# A helical minibinder against ribosomal protein uL23

The starting design is a 77-residue minibinder that lays its third helix across large ribosomal subunit protein uL23 from Boreoeutheria. No binding was measured for this account: every structure and every effect is a prediction.

Target sequence: MAPKAKKEAPAPPKAEAKAKALKAKKAVLKGVHSHKKKEDPRNKLDHYAIIKFPLTTESAVKKIEDNNTLVFIVDVKASKHQIKQAVKKLYDIDVAKVNTLIRPDREKKACVRLAPDYNALDVANKTGII

Starting binder sequence: EFERKRRRLRRYNERTGSREFKRYFRRFLIAIENLEMYERKARSSSDKRYYRRLAKRAKNEALKLILRMKLLIQEAQ

Predicted complex (target, then binder):
């Protein structure tokens, strides 16, 4: 597989059967991005590196529909505060609450409930999650 | 706002859409038509608050149907 992408705006998707350079999101800064050449030896997590990719499983879709909540796979070392700030910055939204758990495969799942004045369906549509 | 998604989903539906996908897609088209109608009525009616509320419901319905169709596409892979 190819390493992460970054030509100029990267971090995408999971629908994996994709071209030749599959990335999470790593996703992109619309127009920005981490991980080019180890030029950033910072130990703290970048906002983009914290959020790996959104989930669109059936359970995640129910949370978008019913609970005003987006679900992400995030860096296992990321705290709830770091996740909250990363989502606020990456998606330009306010976050009401972050719940996390570590899955059996050792990935961290974050359920990010949006502030009442944001609609998770609308945000998912505008940001390409759906 | 929905035009690009409508075209992509229509192409998928014509090429490979299951019976269930076709039902979701028809409901999605109806939701979009309702949204456009309610937005138009909200501009021309004295009862703007009512029609904006109806438009918001139609938009949420369209978005939920897009999510459901995306799940079906993922399951078919």

At the centre of the interface, binder L63 rests against target L121 and N125, while binder L67 meets target V61, I64 and I130. Polar contacts flank these leucines. On one side, binder K59 forms a salt bridge with target D122, and binder N60 and K5 hydrogen-bond to target N119 and N125, respectively. On the other, binder R68 pairs with target E65, and binder Q74 hydrogen-bonds to target T56.

Each candidate is made from, and compared with, the best design so far, called the reference. All substitutions are in the binder.

## The N-terminus and the face against target L121

The first candidate combines E1->K with L63->F and is expected to be a weaker binder. In the reference, E1 lies near the similarly charged target D122, and L63 touches target L121 and N125. The candidate cannot be placed reliably on the target. Lysine should relieve the charge repulsion, so crowding by the phenylalanine ring is a plausible cause, but the two effects cannot be separated.

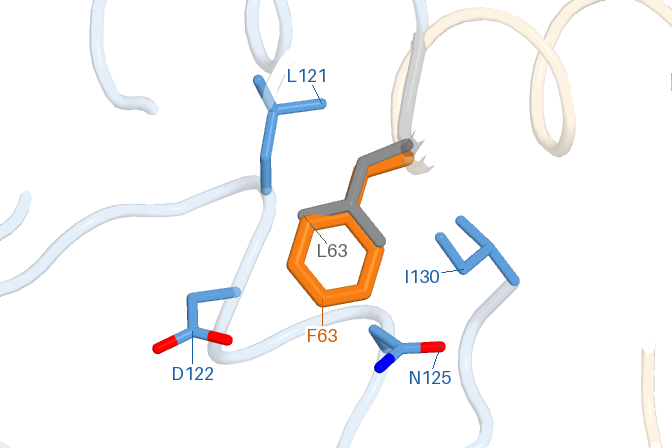
L63->F overlaid on the earlier pose near target L121, D122, N125 and I130, with the old side chain gray, the new one orange and target residues blue. The close-ups each come from a single predicted structure, whose polar contacts are dashed; only those that persist from model to model count as bonds in the text.

R4->M, in the first helix, makes essentially no difference to the calculation. Neither arginine nor methionine keeps up a contact with the target, which suggests that this positive charge contributes little. The reference stays.

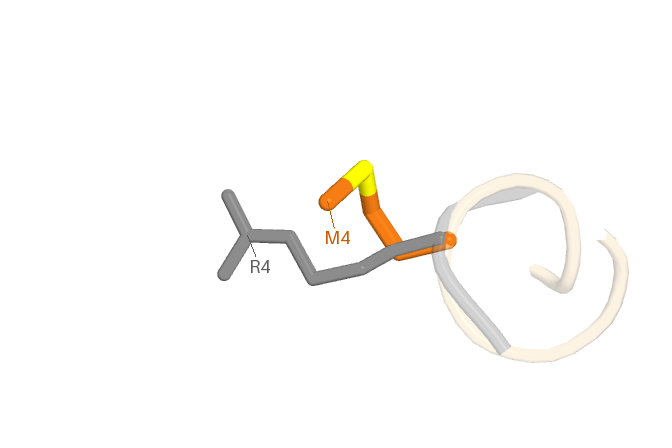
R4->M, with no target residue near enough to be drawn.

L63->P is expected to hurt. The leucine's contacts with target L121 and N125 give way to an uncertain binding arrangement. Proline lacks the backbone NH needed for helical hydrogen bonding, so it probably distorts the third helix as well as removing a useful hydrophobic side chain.

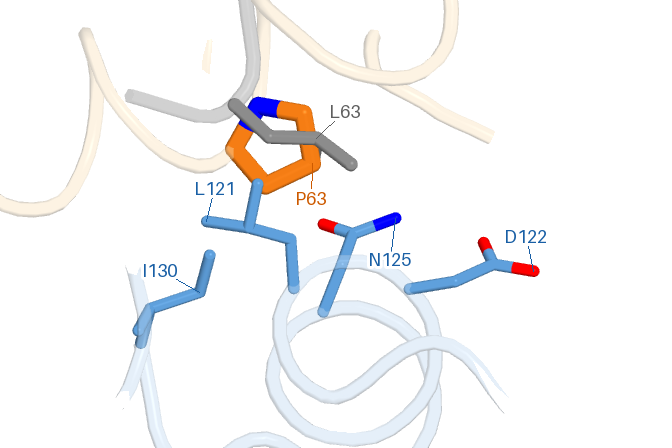
L63->P overlaid on the earlier pose near target L121, D122, N125 and I130.

## The hydrophobic centre and its rim

L67->I is disfavored by the calculation. Leucine fits against target V61, I64 and I130, whereas the isoleucine candidate has no dependable placement. The two residues are isomers, but isoleucine branches closer to the backbone, so shape appears to matter here beyond hydrophobicity.

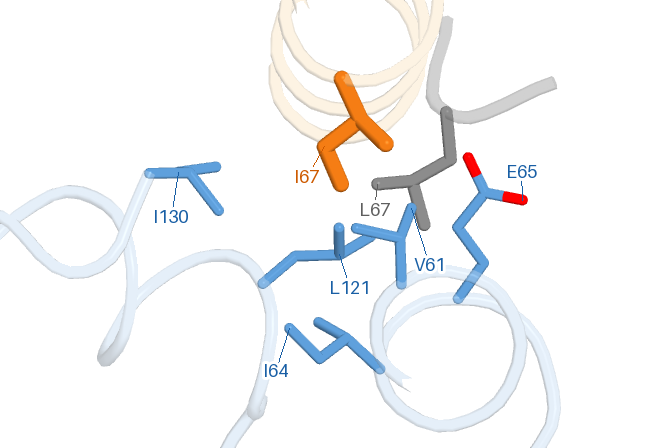
L67->I beside target V61, I64, E65, L121 and I130.

K70->N is expected to help. The lysine lies against target T56 and I130 and hydrogen-bonds to the backbone of target I129, while the asparagine only grazes I130. Losing contacts does not explain a gain, although a short, neutral side chain may let the helix settle more comfortably. This candidate becomes the reference.

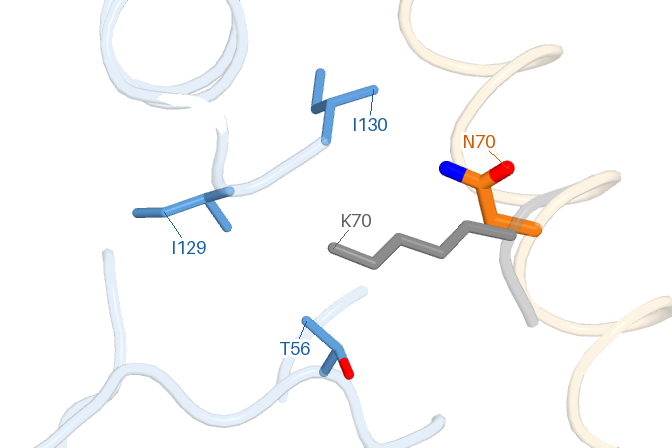
K70->N beside target T56, I129 and I130.

With L67->W, the design is expected to be a much weaker binder. The leucine's fit against target V61, I64 and I130 is replaced by no well-defined complex. Tryptophan is hydrophobic, but its rigid double ring is probably too large for this space.

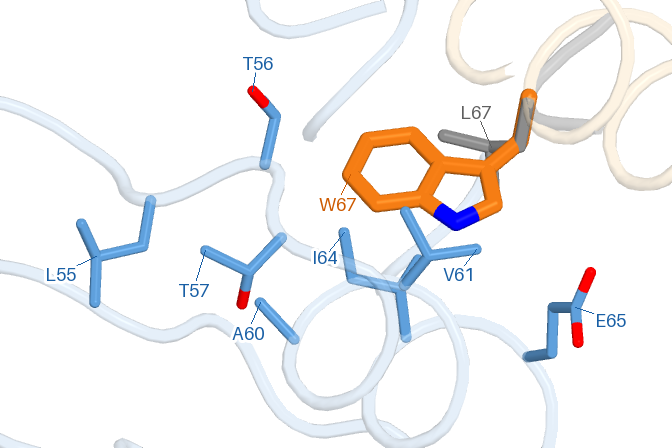
L67->W overlaid on the earlier pose near target T56, T57, V61, I64 and E65.

The calculation strongly disfavors I66->Y. In the current reference, I66 leans on target I130, and with tyrosine there the binder's position becomes uncertain. A bulky aromatic ring may leave too little room for the target's last residue.

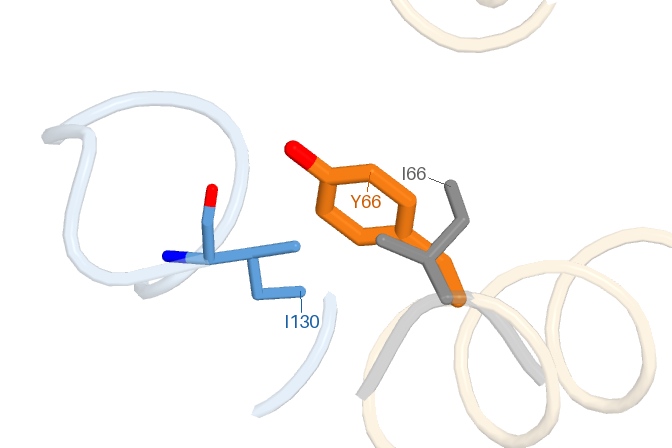
I66->Y overlaid on the earlier pose near target I130.

L67->V is expected to hurt severely, and it too leaves the complex ill-defined. Valine branches near the backbone and is shorter than leucine, so it may fail to reach target V61, I64 and I130. With smaller, larger and isomeric replacements all disfavored, this patch seems to select for the shape of leucine.

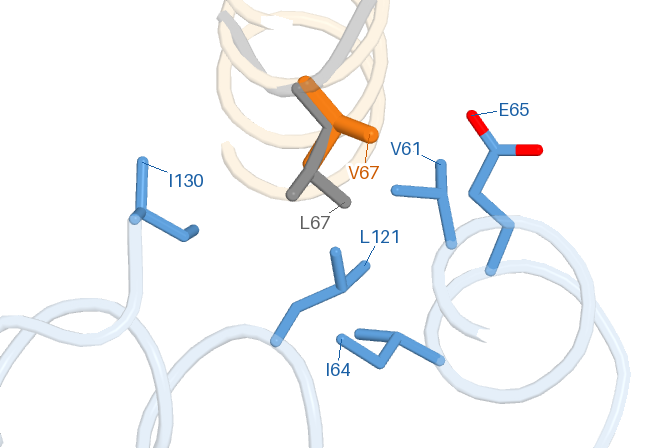
L67->V overlaid on the earlier pose near target V61, I64, E65, L121 and I130.

## The acidic flank and the target's C-terminus

Together, R68->N and L71->D are heavily disfavored. In the reference, R68 forms salt bridges with target E58 and E65, and L71 rests against E58. The candidate finds no reliable placement. Removing a positive charge and adding a negative one beside these glutamates probably turns attraction into repulsion, though each substitution's share is unknown.

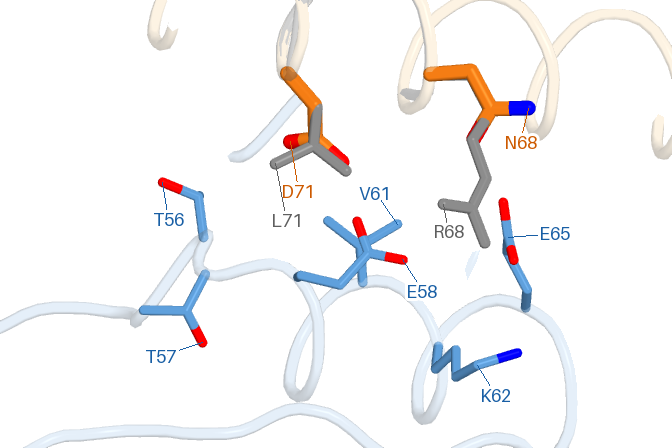
R68->N and L71->D overlaid on the earlier pose near target E58, V61, K62 and E65.

Pairing I66->A with N70->E is expected to give a far weaker binder. Both original residues touch target I130, N70 only lightly, and the candidate's binding arrangement is unresolved. Alanine offers less hydrophobic surface, and glutamate may be repelled by the target's terminal carboxylate, but this pair alone cannot show which matters.

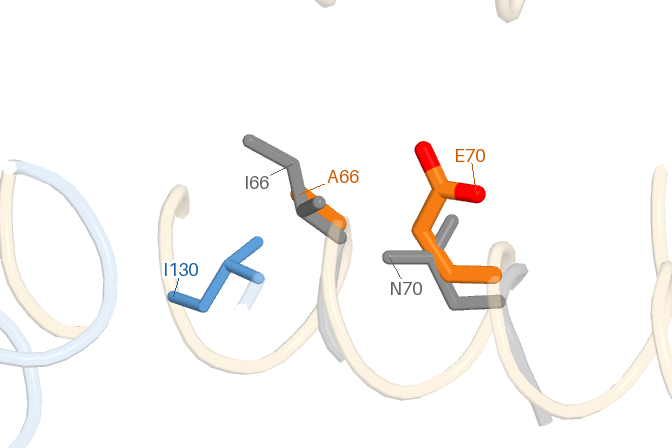
I66->A and N70->E overlaid on the earlier pose near target I130.

## The polar flank and the supporting helices

N60->R is expected neither to help nor to hurt. Asparagine hydrogen-bonds to target N119 and touches L121, whereas arginine lies along target N119 and D122 and forms a salt bridge with the latter. Binder K5 gains a contact with target I130, but binder K59 loses its own bridge to D122. The changes appear to cancel, and the reference is retained.

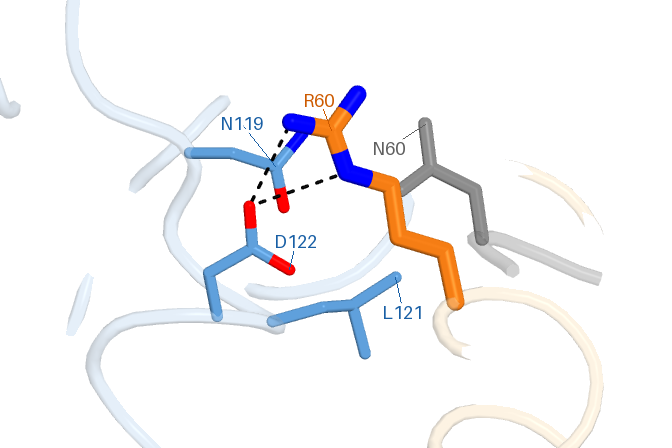
N60->R beside target N119, L121 and D122.

I30->R, in the second helix, is favored by the calculation and is carried forward. Neither side chain makes a lasting contact with the target. Binder K5 again gains a contact with target I130, but the previous candidate did so without benefit, and the contacts therefore leave the improvement unexplained. An indirect effect through the binder's fold or overall charge is possible.

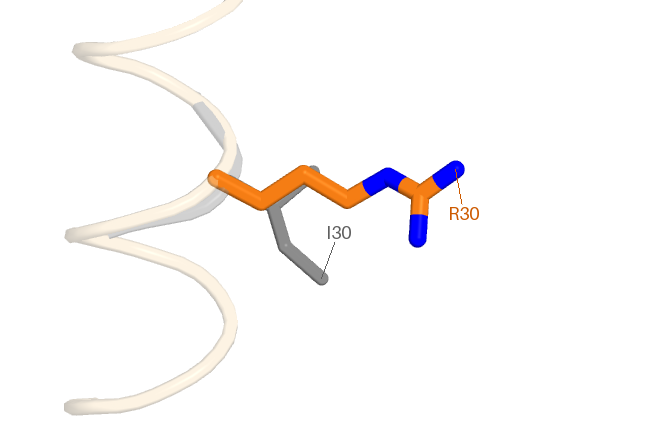
I30->R, with no target residue within drawing range.

## Along the third helix

K64->F together with L71->Q is expected to hurt greatly. K64 lies against target E65 and L121 and L71 against target E58, while the candidate cannot be positioned with any certainty. Lysine offers both a flexible hydrocarbon stem and a charge that complements glutamate, a combination phenylalanine lacks. Glutamine also makes position 71 more polar, so either change could be responsible.

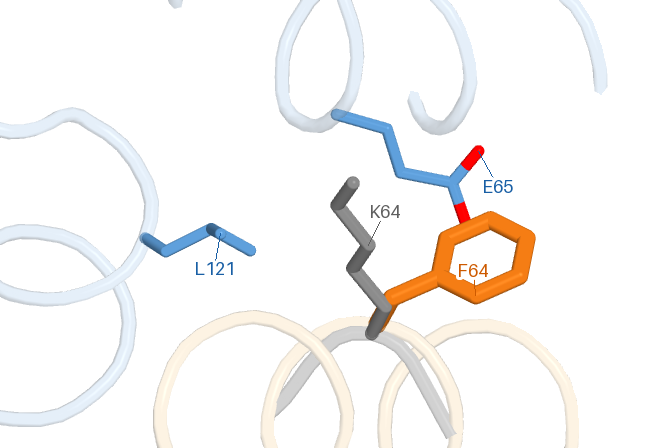
K64->F overlaid on the earlier pose near target E65 and L121.

N70->K, which restores the starting residue, is strongly disfavored. The asparagine's light touch on target I130 is exchanged for a hydrogen bond from lysine to the backbone of target I129. The contacts do not account for the drop, but the result agrees with the earlier comparison at this position: asparagine is preferred even though lysine makes the extra bond.

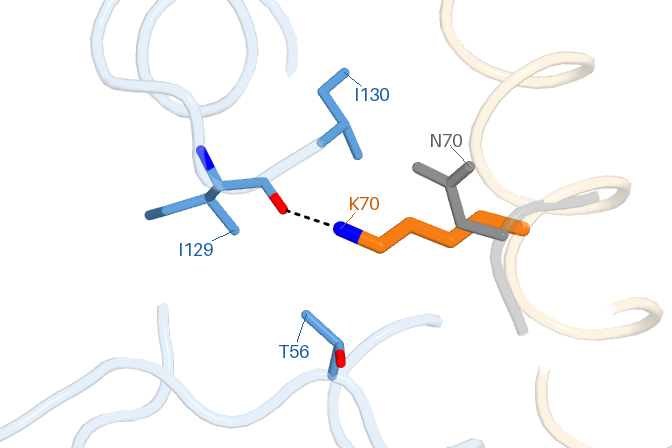
N70->K beside target T56, I129 and I130.

The candidate carrying K56->R and I66->A is expected to be a much stronger binder, and it becomes the reference. K56 has no persistent partner on the target, whereas R56 forms a salt bridge with target D122. At position 66, the isoleucine's contact with target I130 dwindles to a slight touch from alanine.

Arginine's broad guanidinium group suits a carboxylate, and alanine favors helices and may ease crowding, but neither substitution is tested alone. Alanine is evidently acceptable in this setting, which casts suspicion on N70->E in the earlier pair.

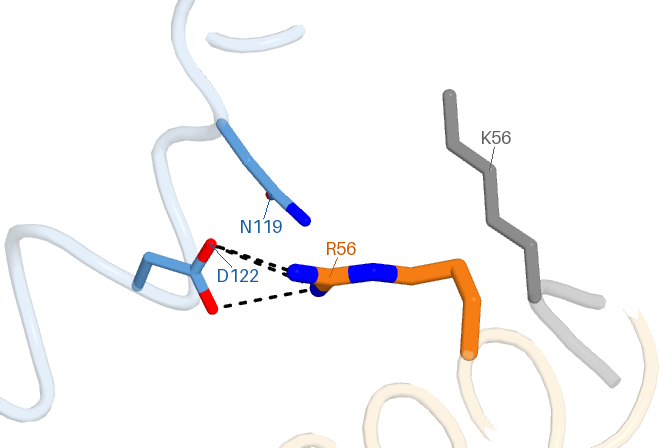
K56->R beside target N119 and D122.

## The outer edges of the interface

E1->L is expected to make a far weaker binder. In the current reference, E1 sits in the terminal loop with no consistent target contact, yet the leucine candidate has no clear placement. The contacts offer no explanation. The result also cautions against blaming L63->F alone for the first candidate, which likewise replaced E1.

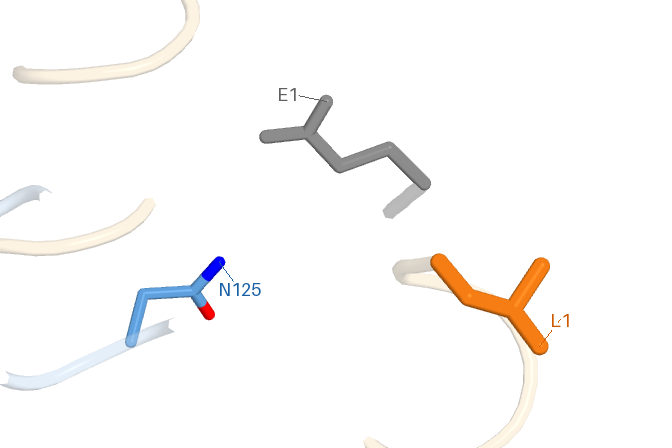
E1->L beside target N125.

The calculation disfavors R68->Q by a wide margin. Arginine bridges target E58 and E65, and with glutamine the arrangement of the complex becomes uncertain. Glutamine can hydrogen-bond but is shorter and uncharged. Together with the earlier candidate containing R68->N, this suggests that the acidic flank needs a long, positive side chain.

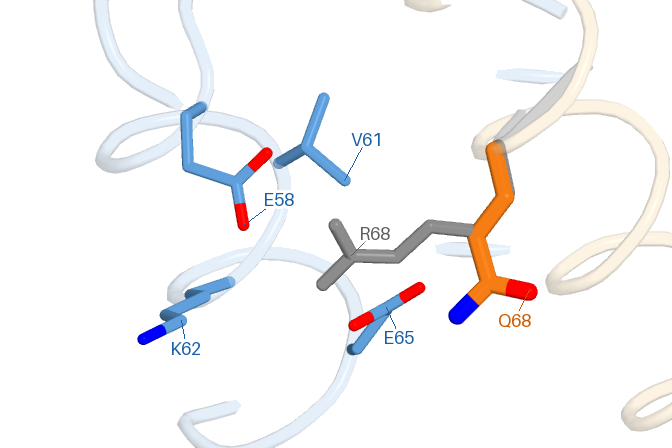
R68->Q overlaid on the earlier pose near target E58, V61, K62 and E65.

## The complete interface

The best design overall carries I30->R, K56->R, I66->A and K70->N. It is expected to be a much stronger binder than the starting design, and its interface is predicted with confidence.

Final binder sequence: EFERKRRRLRRYNERTGSREFKRYFRRFLRAIENLEMYERKARSSSDKRYYRRLARRAKNEALKLALRMNLLIQEAQ

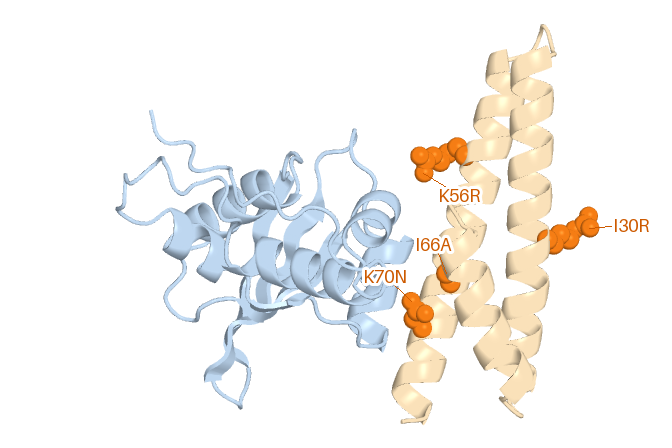
The whole final complex, with the target pale blue, the binder pale orange and the side chains that differ from the start as orange spheres.

The predictions favor a helix with a closely fitted hydrophobic centre and positive charge on both flanks. Binder L67 suits target V61, I64 and I130, and binder L63 covers target L121, N125 and I130. On the flanks, binder R68 pairs with target E58 and E65, and binder R56 with target D122. Binder K64 and L71 add packing, although they are only ever changed in pairs of substitutions. Binder K5, N60 and Q74 supply hydrogen bonds, and position 60 also accepts arginine.

Beside target I130, the calculation favors small, uncharged residues: asparagine at binder position 70 and, in combination with R56, alanine at 66. Away from the interface, it favors arginine over isoleucine at 30 and glutamate over leucine at 1, for reasons the contacts do not reveal. The changes it argues against are proline at 63, tyrosine at 66, isoleucine, valine or tryptophan at 67, loss of the positive charge at 68, and lysine or possibly glutamate at 70.